A protein surface that mixes clustered carboxylates with exposed aromatic rings poses an awkward problem: a binder must cover the greasy patches without stripping water from charges it cannot compensate. The site considered here, on adenylate cyclase 2 from Flavobacterium, is of this kind, and the binder is a helical miniprotein of 83 residues. Every structure and binding outcome below is computed, with no measurement behind it.

The target sequence is: MKYSSILQIDDDLDDCDFFKDALEGVSECTYMAIHNPLLVLGELRKLKYTPDLILLDINMPKMSGATLLQLLRKENSIKNIPVIIFSTSPYSEKEKTDLLNVLAYITKPNTFQELTLKIKQLLEI

The starting design is: QRRRRRERRRKRLYYIYQRFVRRVRQGGESLDEIMREVQEQRDRVIEEEERRGDSEGVREARRFFRRLRRRLRELERERRRRQ

The predicted pose of the binder on its target:
């Protein structure tokens, strides 16, 4: 499996639950979600947990995903972890210009079957 | 059979979630009309789970649709701010 530990950063509890269900259905990949972007750096420091892939939503009310990406890229233990933008739709050109150095931009699929297939592609299984 | 039933329910709920979220984000429809359709979908899902005697399924559906309605209102407010 290409990735063994995924952190999803997304304020939408239901999207996270759906992703977790799909991930667990096809793999034993470890999963953690953080729903409040303001807590991400603190949680990662406290738990001695280092994900090998980050799924990042752009549209979070308290802090945009672009801003969080910039903060993650400044943190030595985290800055090199691959980031995939995983969102329902693309947003403003301003937000896109701050999304440099990401592995991919993936739109959340319409069906659960497509979500499962996308996860298999990401994990190369 | 309970695992397969839960899986089918989650697939259905995911499709419902994505469909309504996209409709609100696109605009062009009143939120009231969308909410009436959400209520109709809620009633159908819960009725089916009640017919099956699946009390956990009923609780899950009620929680899901409560969250979906809240989320759709949040998205509409976000969409209006951007206009």

The binder meets the target with its first and third helices. Helix 1 lies across the target's Phe18, Phe112 and the loop from Pro109 to Thr111, while helix 3 faces a row of target aspartates: Asp11, Asp12, Asp14 and Asp17. Each trial mutates the best design so far, the incumbent, and is judged against it.

When introduced into the starting binder, Leu13→Ser/Tyr14→Gln severely impairs predicted binding. The variant cannot be placed reliably on the target, and it is dropped. Both original residues, on helix 1, rest against the target's Phe18. Tyr14 also reaches Pro109, Asn110, Thr111, Phe112 and Leu115, and hydrogen bonds to the Pro109 backbone. Smaller polar side chains would probably leave this largely nonpolar patch uncovered.

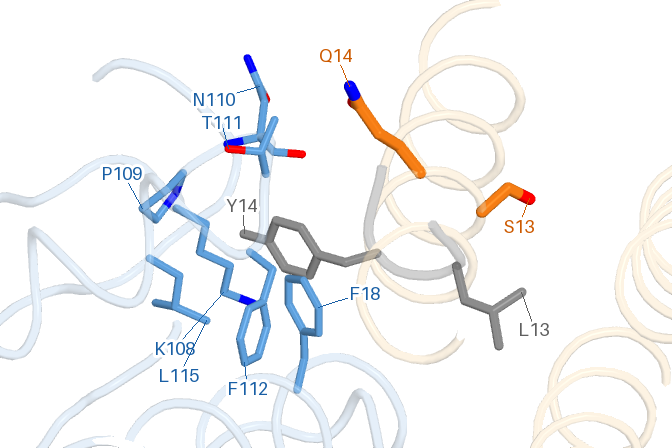
Tyr14→Gln and Leu13→Ser near the target's Phe18, Pro109 and Phe112, with old side chains in gray, new ones in orange and target residues in blue. These views use one predicted model apiece and draw its polar contacts as dashes; the text goes by what most predictions agree on, which may be fewer bonds.

It seems from the prediction that Lys11→Thr/Arg67→Phe is strongly unfavorable to binding. No dependable complex emerges, and the starting design stays. Lys11 lies against the target's Phe112, while Arg67, on helix 3, forms salt bridges with Asp14 and Asp17. A phenyl ring offers those carboxylates neither charge nor hydrogen bonds, which makes it a plausible culprit, although this trial cannot separate the mutations.

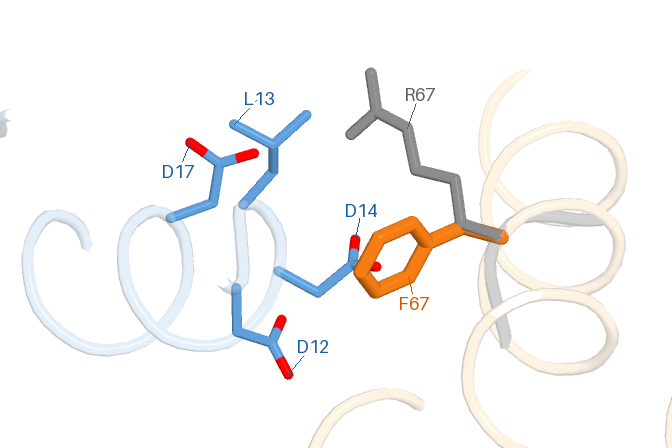
Arg67→Phe, laid onto the incumbent's pose, beside the target's Asp14 and Asp17.

Given Arg25→Ala/Phe64→Lys, the variant is expected to surpass the incumbent, and both mutations are carried forward. Arg25 gives up its hydrogen bond to the target's Thr88, and the alanine only grazes Ser89. On helix 3, position 64 trades contact with Phe18 for salt bridges to Asp14 and Asp17. Elsewhere the binder's Arg10 settles against Phe112 and its Val21 against Thr88, while its Leu13 eases off Phe18. Lysine suits the acidic surroundings, but the gain could equally come from removing Arg25 or from these wider adjustments.

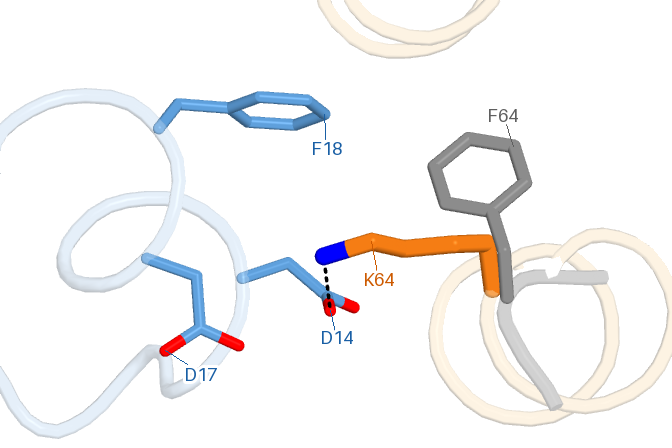
Phe64→Lys with the target's Asp14, Asp17 and Phe18.

Predicted affinity for the Tyr14→Val/Arg82→His variant drops steeply. Its placement is uncertain, and it is discarded. Valine is hydrophobic but short, so it probably can neither span the patch from Phe18 to Leu115 nor replace the hydrogen bond to Pro109. Arg82, at the end of helix 3, hydrogen bonds to the target's Asn59 and pairs with Glu95 in the incumbent, and a shorter, mostly neutral histidine would be a poor substitute.

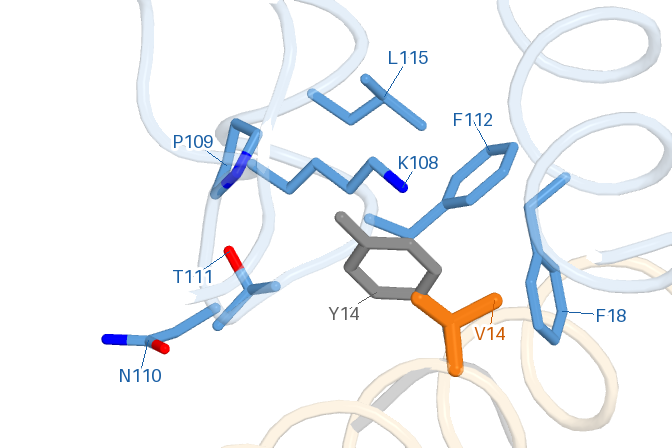
Tyr14→Val, superposed on the incumbent's pose, among the target's Phe18, Pro109, Phe112 and Leu115.

Introducing Arg22→Lys/Arg82→Met greatly weakens modelled binding. Again there is no credible complex, and the incumbent stands. The binder's Arg22 hydrogen bonds to the target's Asn110 and to the backbone of Thr88 and Lys108. Lysine keeps the charge but lacks the broad guanidinium group that can serve several acceptors at once. Methionine cannot form a salt bridge to Glu95, so either loss could matter.

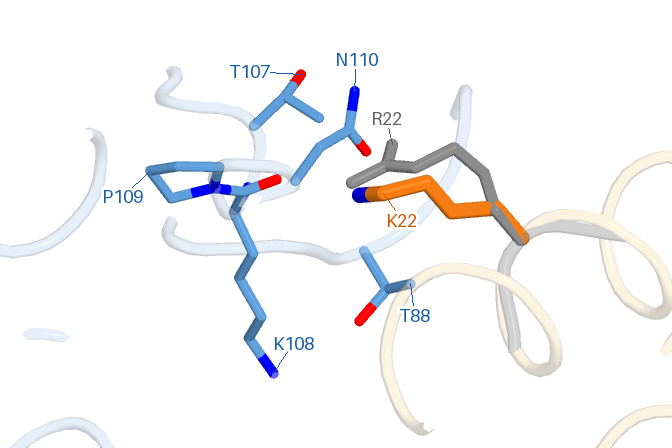
Arg22→Lys, placed on the incumbent's pose, near the target's Thr88, Lys108 and Asn110.

Placed in the incumbent, Arg10→Lys/Arg82→Tyr appears unfavorable to predicted binding, and it is not kept. Lys10 preserves the salt bridge to the target's Asp21 and the packing on Phe112, and it adds contact with Phe18. Tyr82 loses the links to Asn59 and Glu95 and finds no lasting replacement. The contacts therefore point toward position 82, without proving it responsible.

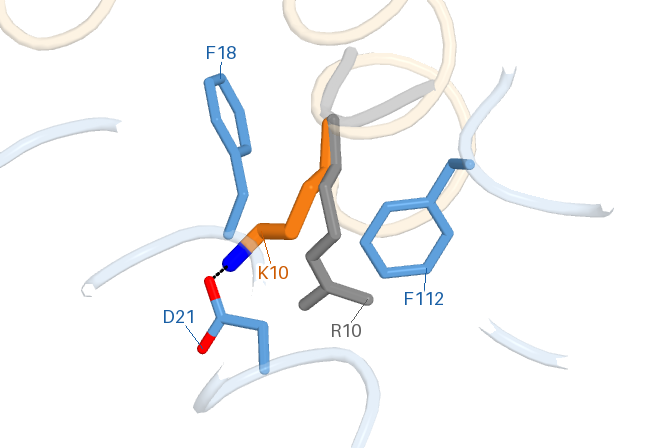
Arg10→Lys beside the target's Phe18, Asp21 and Phe112.

With Val21→Lys, the variant is expected to outdo the incumbent by a wide margin, and it takes over. Valine at this helix 1 position simply rests on the target's Thr88. Lysine retains that contact and extends to form salt bridges with Asp12 and Asp15. These apparently outweigh both the proximity of the target's positive Lys108 and the loss of the bridge from the binder's Arg67 to Asp17. Because the mutation is made alone, the gain belongs to it.

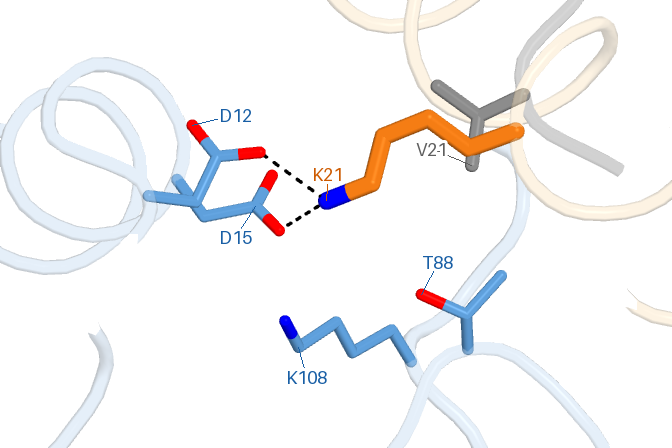
Val21→Lys among the target's Asp12, Asp15, Thr88 and Lys108.

Computed affinity for the Lys11→Thr/Leu75→Glu variant stays about the same, so the incumbent is retained. Threonine packs against the target's Phe112 as lysine does. Leu75, on helix 3, has no persistent partner, and glutamate only brushes Thr88. Tolerance of Thr11 here suggests that Arg67→Phe was the damaging half of the earlier pair, although the background has since changed.

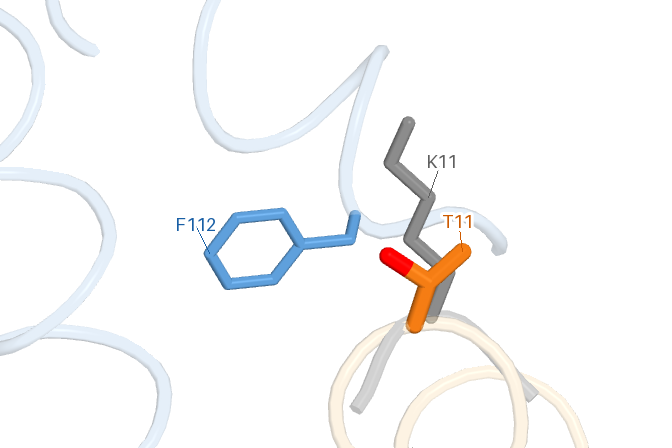
Lys11→Thr next to the target's Phe112.

In this binder, Tyr14→Phe/Lys21→Glu sharply impairs predicted binding. The variant finds no convincing position and is set aside. Phenylalanine keeps the ring but lacks the hydroxyl for bonding to the target's Pro109 backbone. Glutamate puts a negative charge where lysine pairs with Asp12 and Asp15. Repulsion there could account for the whole result, so the value of the hydroxyl remains unresolved.

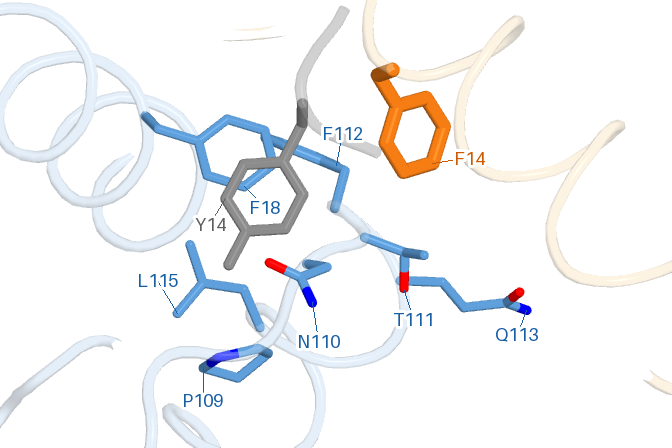
Tyr14→Phe with the target's Phe18, Pro109, Phe112 and Leu115.

The modelling suggests that Gln18→Ile/Lys21→Glu is highly unfavorable to binding. It too lacks a trustworthy pose and is dropped. The binder's Gln18 hydrogen bonds to the target's Asp15, which isoleucine cannot do. With position 21 also reversed in charge, Asp15 would lose its polar partners and gain an acidic neighbor, a likely reason for the decline.

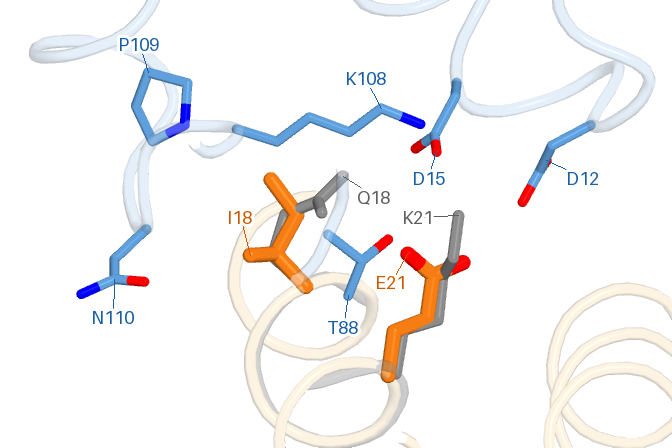
Lys21→Glu and Gln18→Ile, overlaid on the incumbent's pose, near the target's Asp12, Asp15 and Lys108.

Given Arg71→Gln/Glu74→Gln, the variant is expected to bind better than the incumbent, and it replaces it. On helix 3, Arg71 forms salt bridges with the target's Asp11, Asp12 and Asp57, but Glu74 holds a like charge close to Asp11. Afterward both glutamines hydrogen bond to Asp11, with Gln71 still against Asp12 and Gln74 touching Pro61. Relief of the repulsion may more than repay the lost bridges, though neither mutation is tested alone.

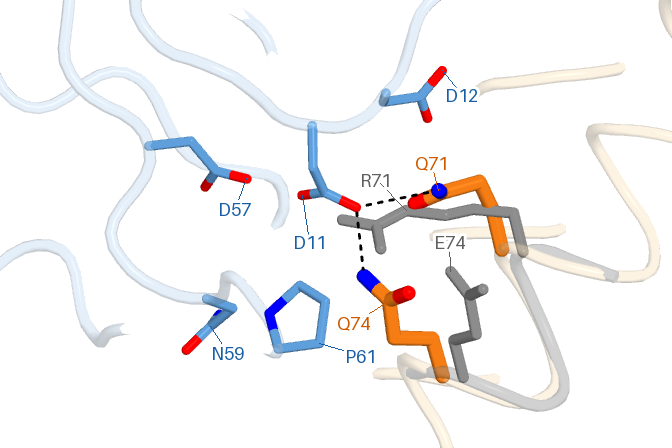
Arg71→Gln and Glu74→Gln near the target's Asp11, Asp12, Asp57 and Pro61.

Predicted affinity for the Tyr14→Phe/Tyr17→Gln variant falls a long way. No reliable complex forms in the model, and the incumbent stays. The binder's Tyr17 hydrogen bonds to the target's Asp12 while lying across Asp14, Asp15 and Phe18. Glutamine can donate hydrogen bonds but probably cannot match the ring's reach or surface. The simultaneous loss of the Tyr14 hydroxyl again prevents assigning the effect.

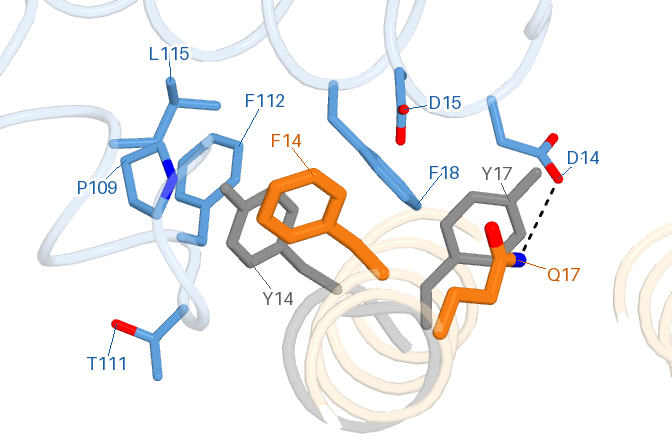
Tyr14→Phe and Tyr17→Gln with the target's Asp14, Asp15, Phe18 and Pro109.

On its own, Leu13→Met has essentially no effect on predicted binding and is not adopted. Leucine by now only skims the target's Phe18. Methionine packs against it properly, but the binder's Lys64 loses its packing on Phe18 and Asp14, so the changes may simply cancel.

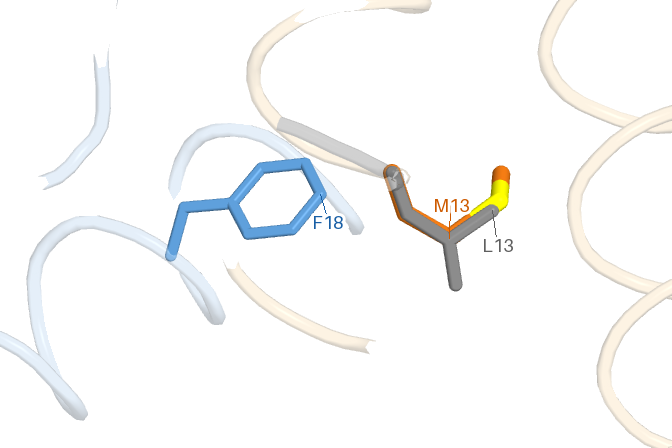
Leu13→Met beside the target's Phe18.

It seems that Arg22→Tyr is very unfavorable to modelled binding, and the arginine remains. The hydrogen bond to the target's Asn110 disappears, and the ring makes only glancing contact with Thr88 and Pro90. This single mutation establishes that position 22 matters to the prediction. Together with the earlier lysine variant, it suggests a need for arginine's particular reach and hydrogen-bonding geometry.

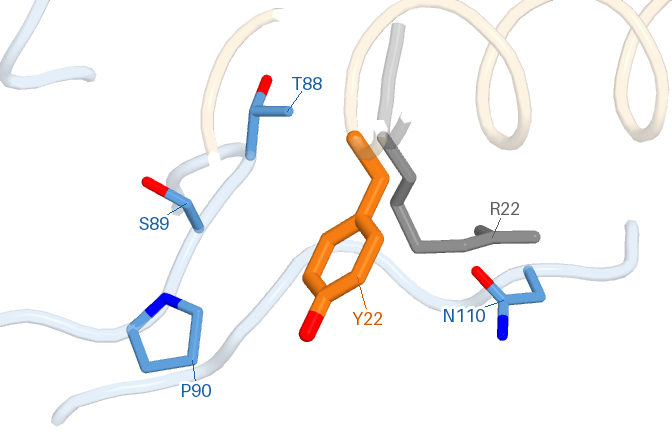
Arg22→Tyr near the target's Thr88, Pro90 and Asn110.

With Arg81→Ala, the variant is expected to roughly equal the incumbent, which is kept. Neither side chain, near the end of helix 3, makes sustained contact with the target. A positive charge away from the interface evidently adds little.

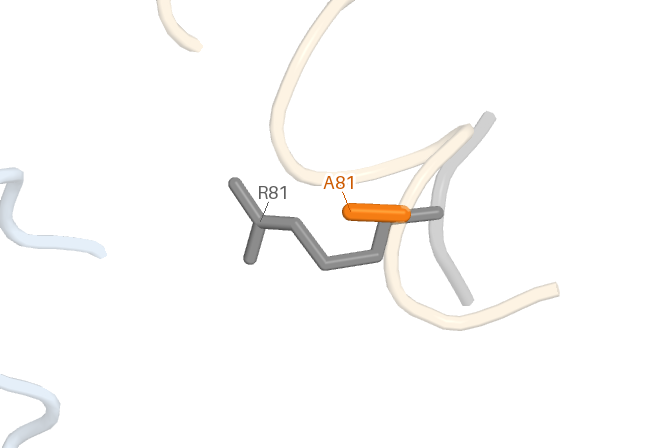
Arg81→Ala, with no target residue close enough to be drawn.

Predicted affinity for the Lys64→Met variant is about unchanged, and lysine stays. Methionine keeps the packing on the target's Asp14 and Phe18 but gives up the salt bridge to Asp14, while the binder's Arg10 loses packing on Asp21 and Phe112. Charge at position 64 thus looks dispensable in this background, which cautions against crediting the earlier Arg25→Ala/Phe64→Lys gain to salt bridges.

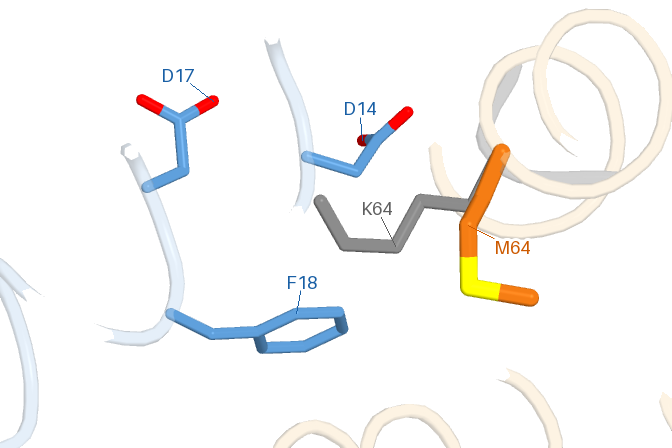
Lys64→Met with the target's Asp14, Asp17 and Phe18.

The best design overall carries Val21→Lys/Arg25→Ala/Phe64→Lys/Arg71→Gln/Glu74→Gln. It is predicted to bind far better than the starting design, with a confidently modelled interface.

Its sequence is: QRRRRRERRRKRLYYIYQRFKRRVAQGGESLDEIMREVQEQRDRVIEEEERRGDSEGVREARRKFRRLRRQLRQLERERRRRQ

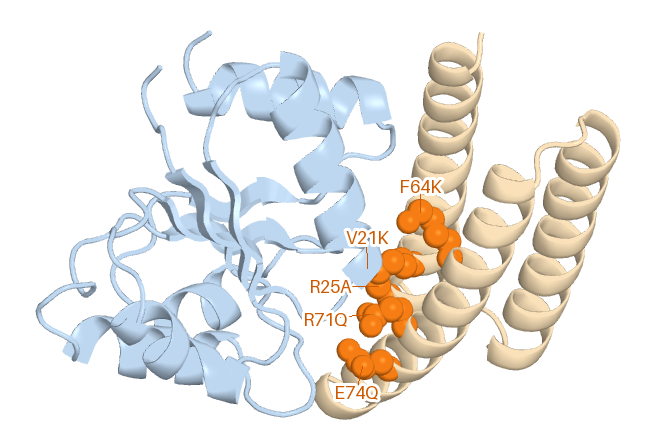
The whole final complex, with the target in pale blue, the binder in pale orange and side chains that differ from the start as orange spheres.

For this target, the predictions favor an aromatic center surrounded by well-placed cations and hydrogen-bond donors. On binder helix 1, Tyr14 covers the target's Phe18, Pro109 and Phe112, and Tyr17 links Phe18 to the aspartates. Both look worth keeping, though neither is mutated alone. The firmest evidence supports lysine at position 21, reaching Asp12 and Asp15, and arginine at 22, bonding to Asn110. Gln18 supplies a further donor to Asp15.

On helix 3, the models favor Arg67 against the target's Asp14, the neutral pair Gln71 and Gln74 at Asp11, and probably Arg82 against Glu95. Position 64 accepts a long, flexible side chain with or without charge, and binder positions 11, 13, 75 and 81 tolerate the substitutions tried. The predictions argue against shrinking the tyrosines, replacing Arg22, setting nonpolar groups against carboxylates that have no other partner, and pointing acidic side chains at the target's Asp11, Asp12 or Asp15.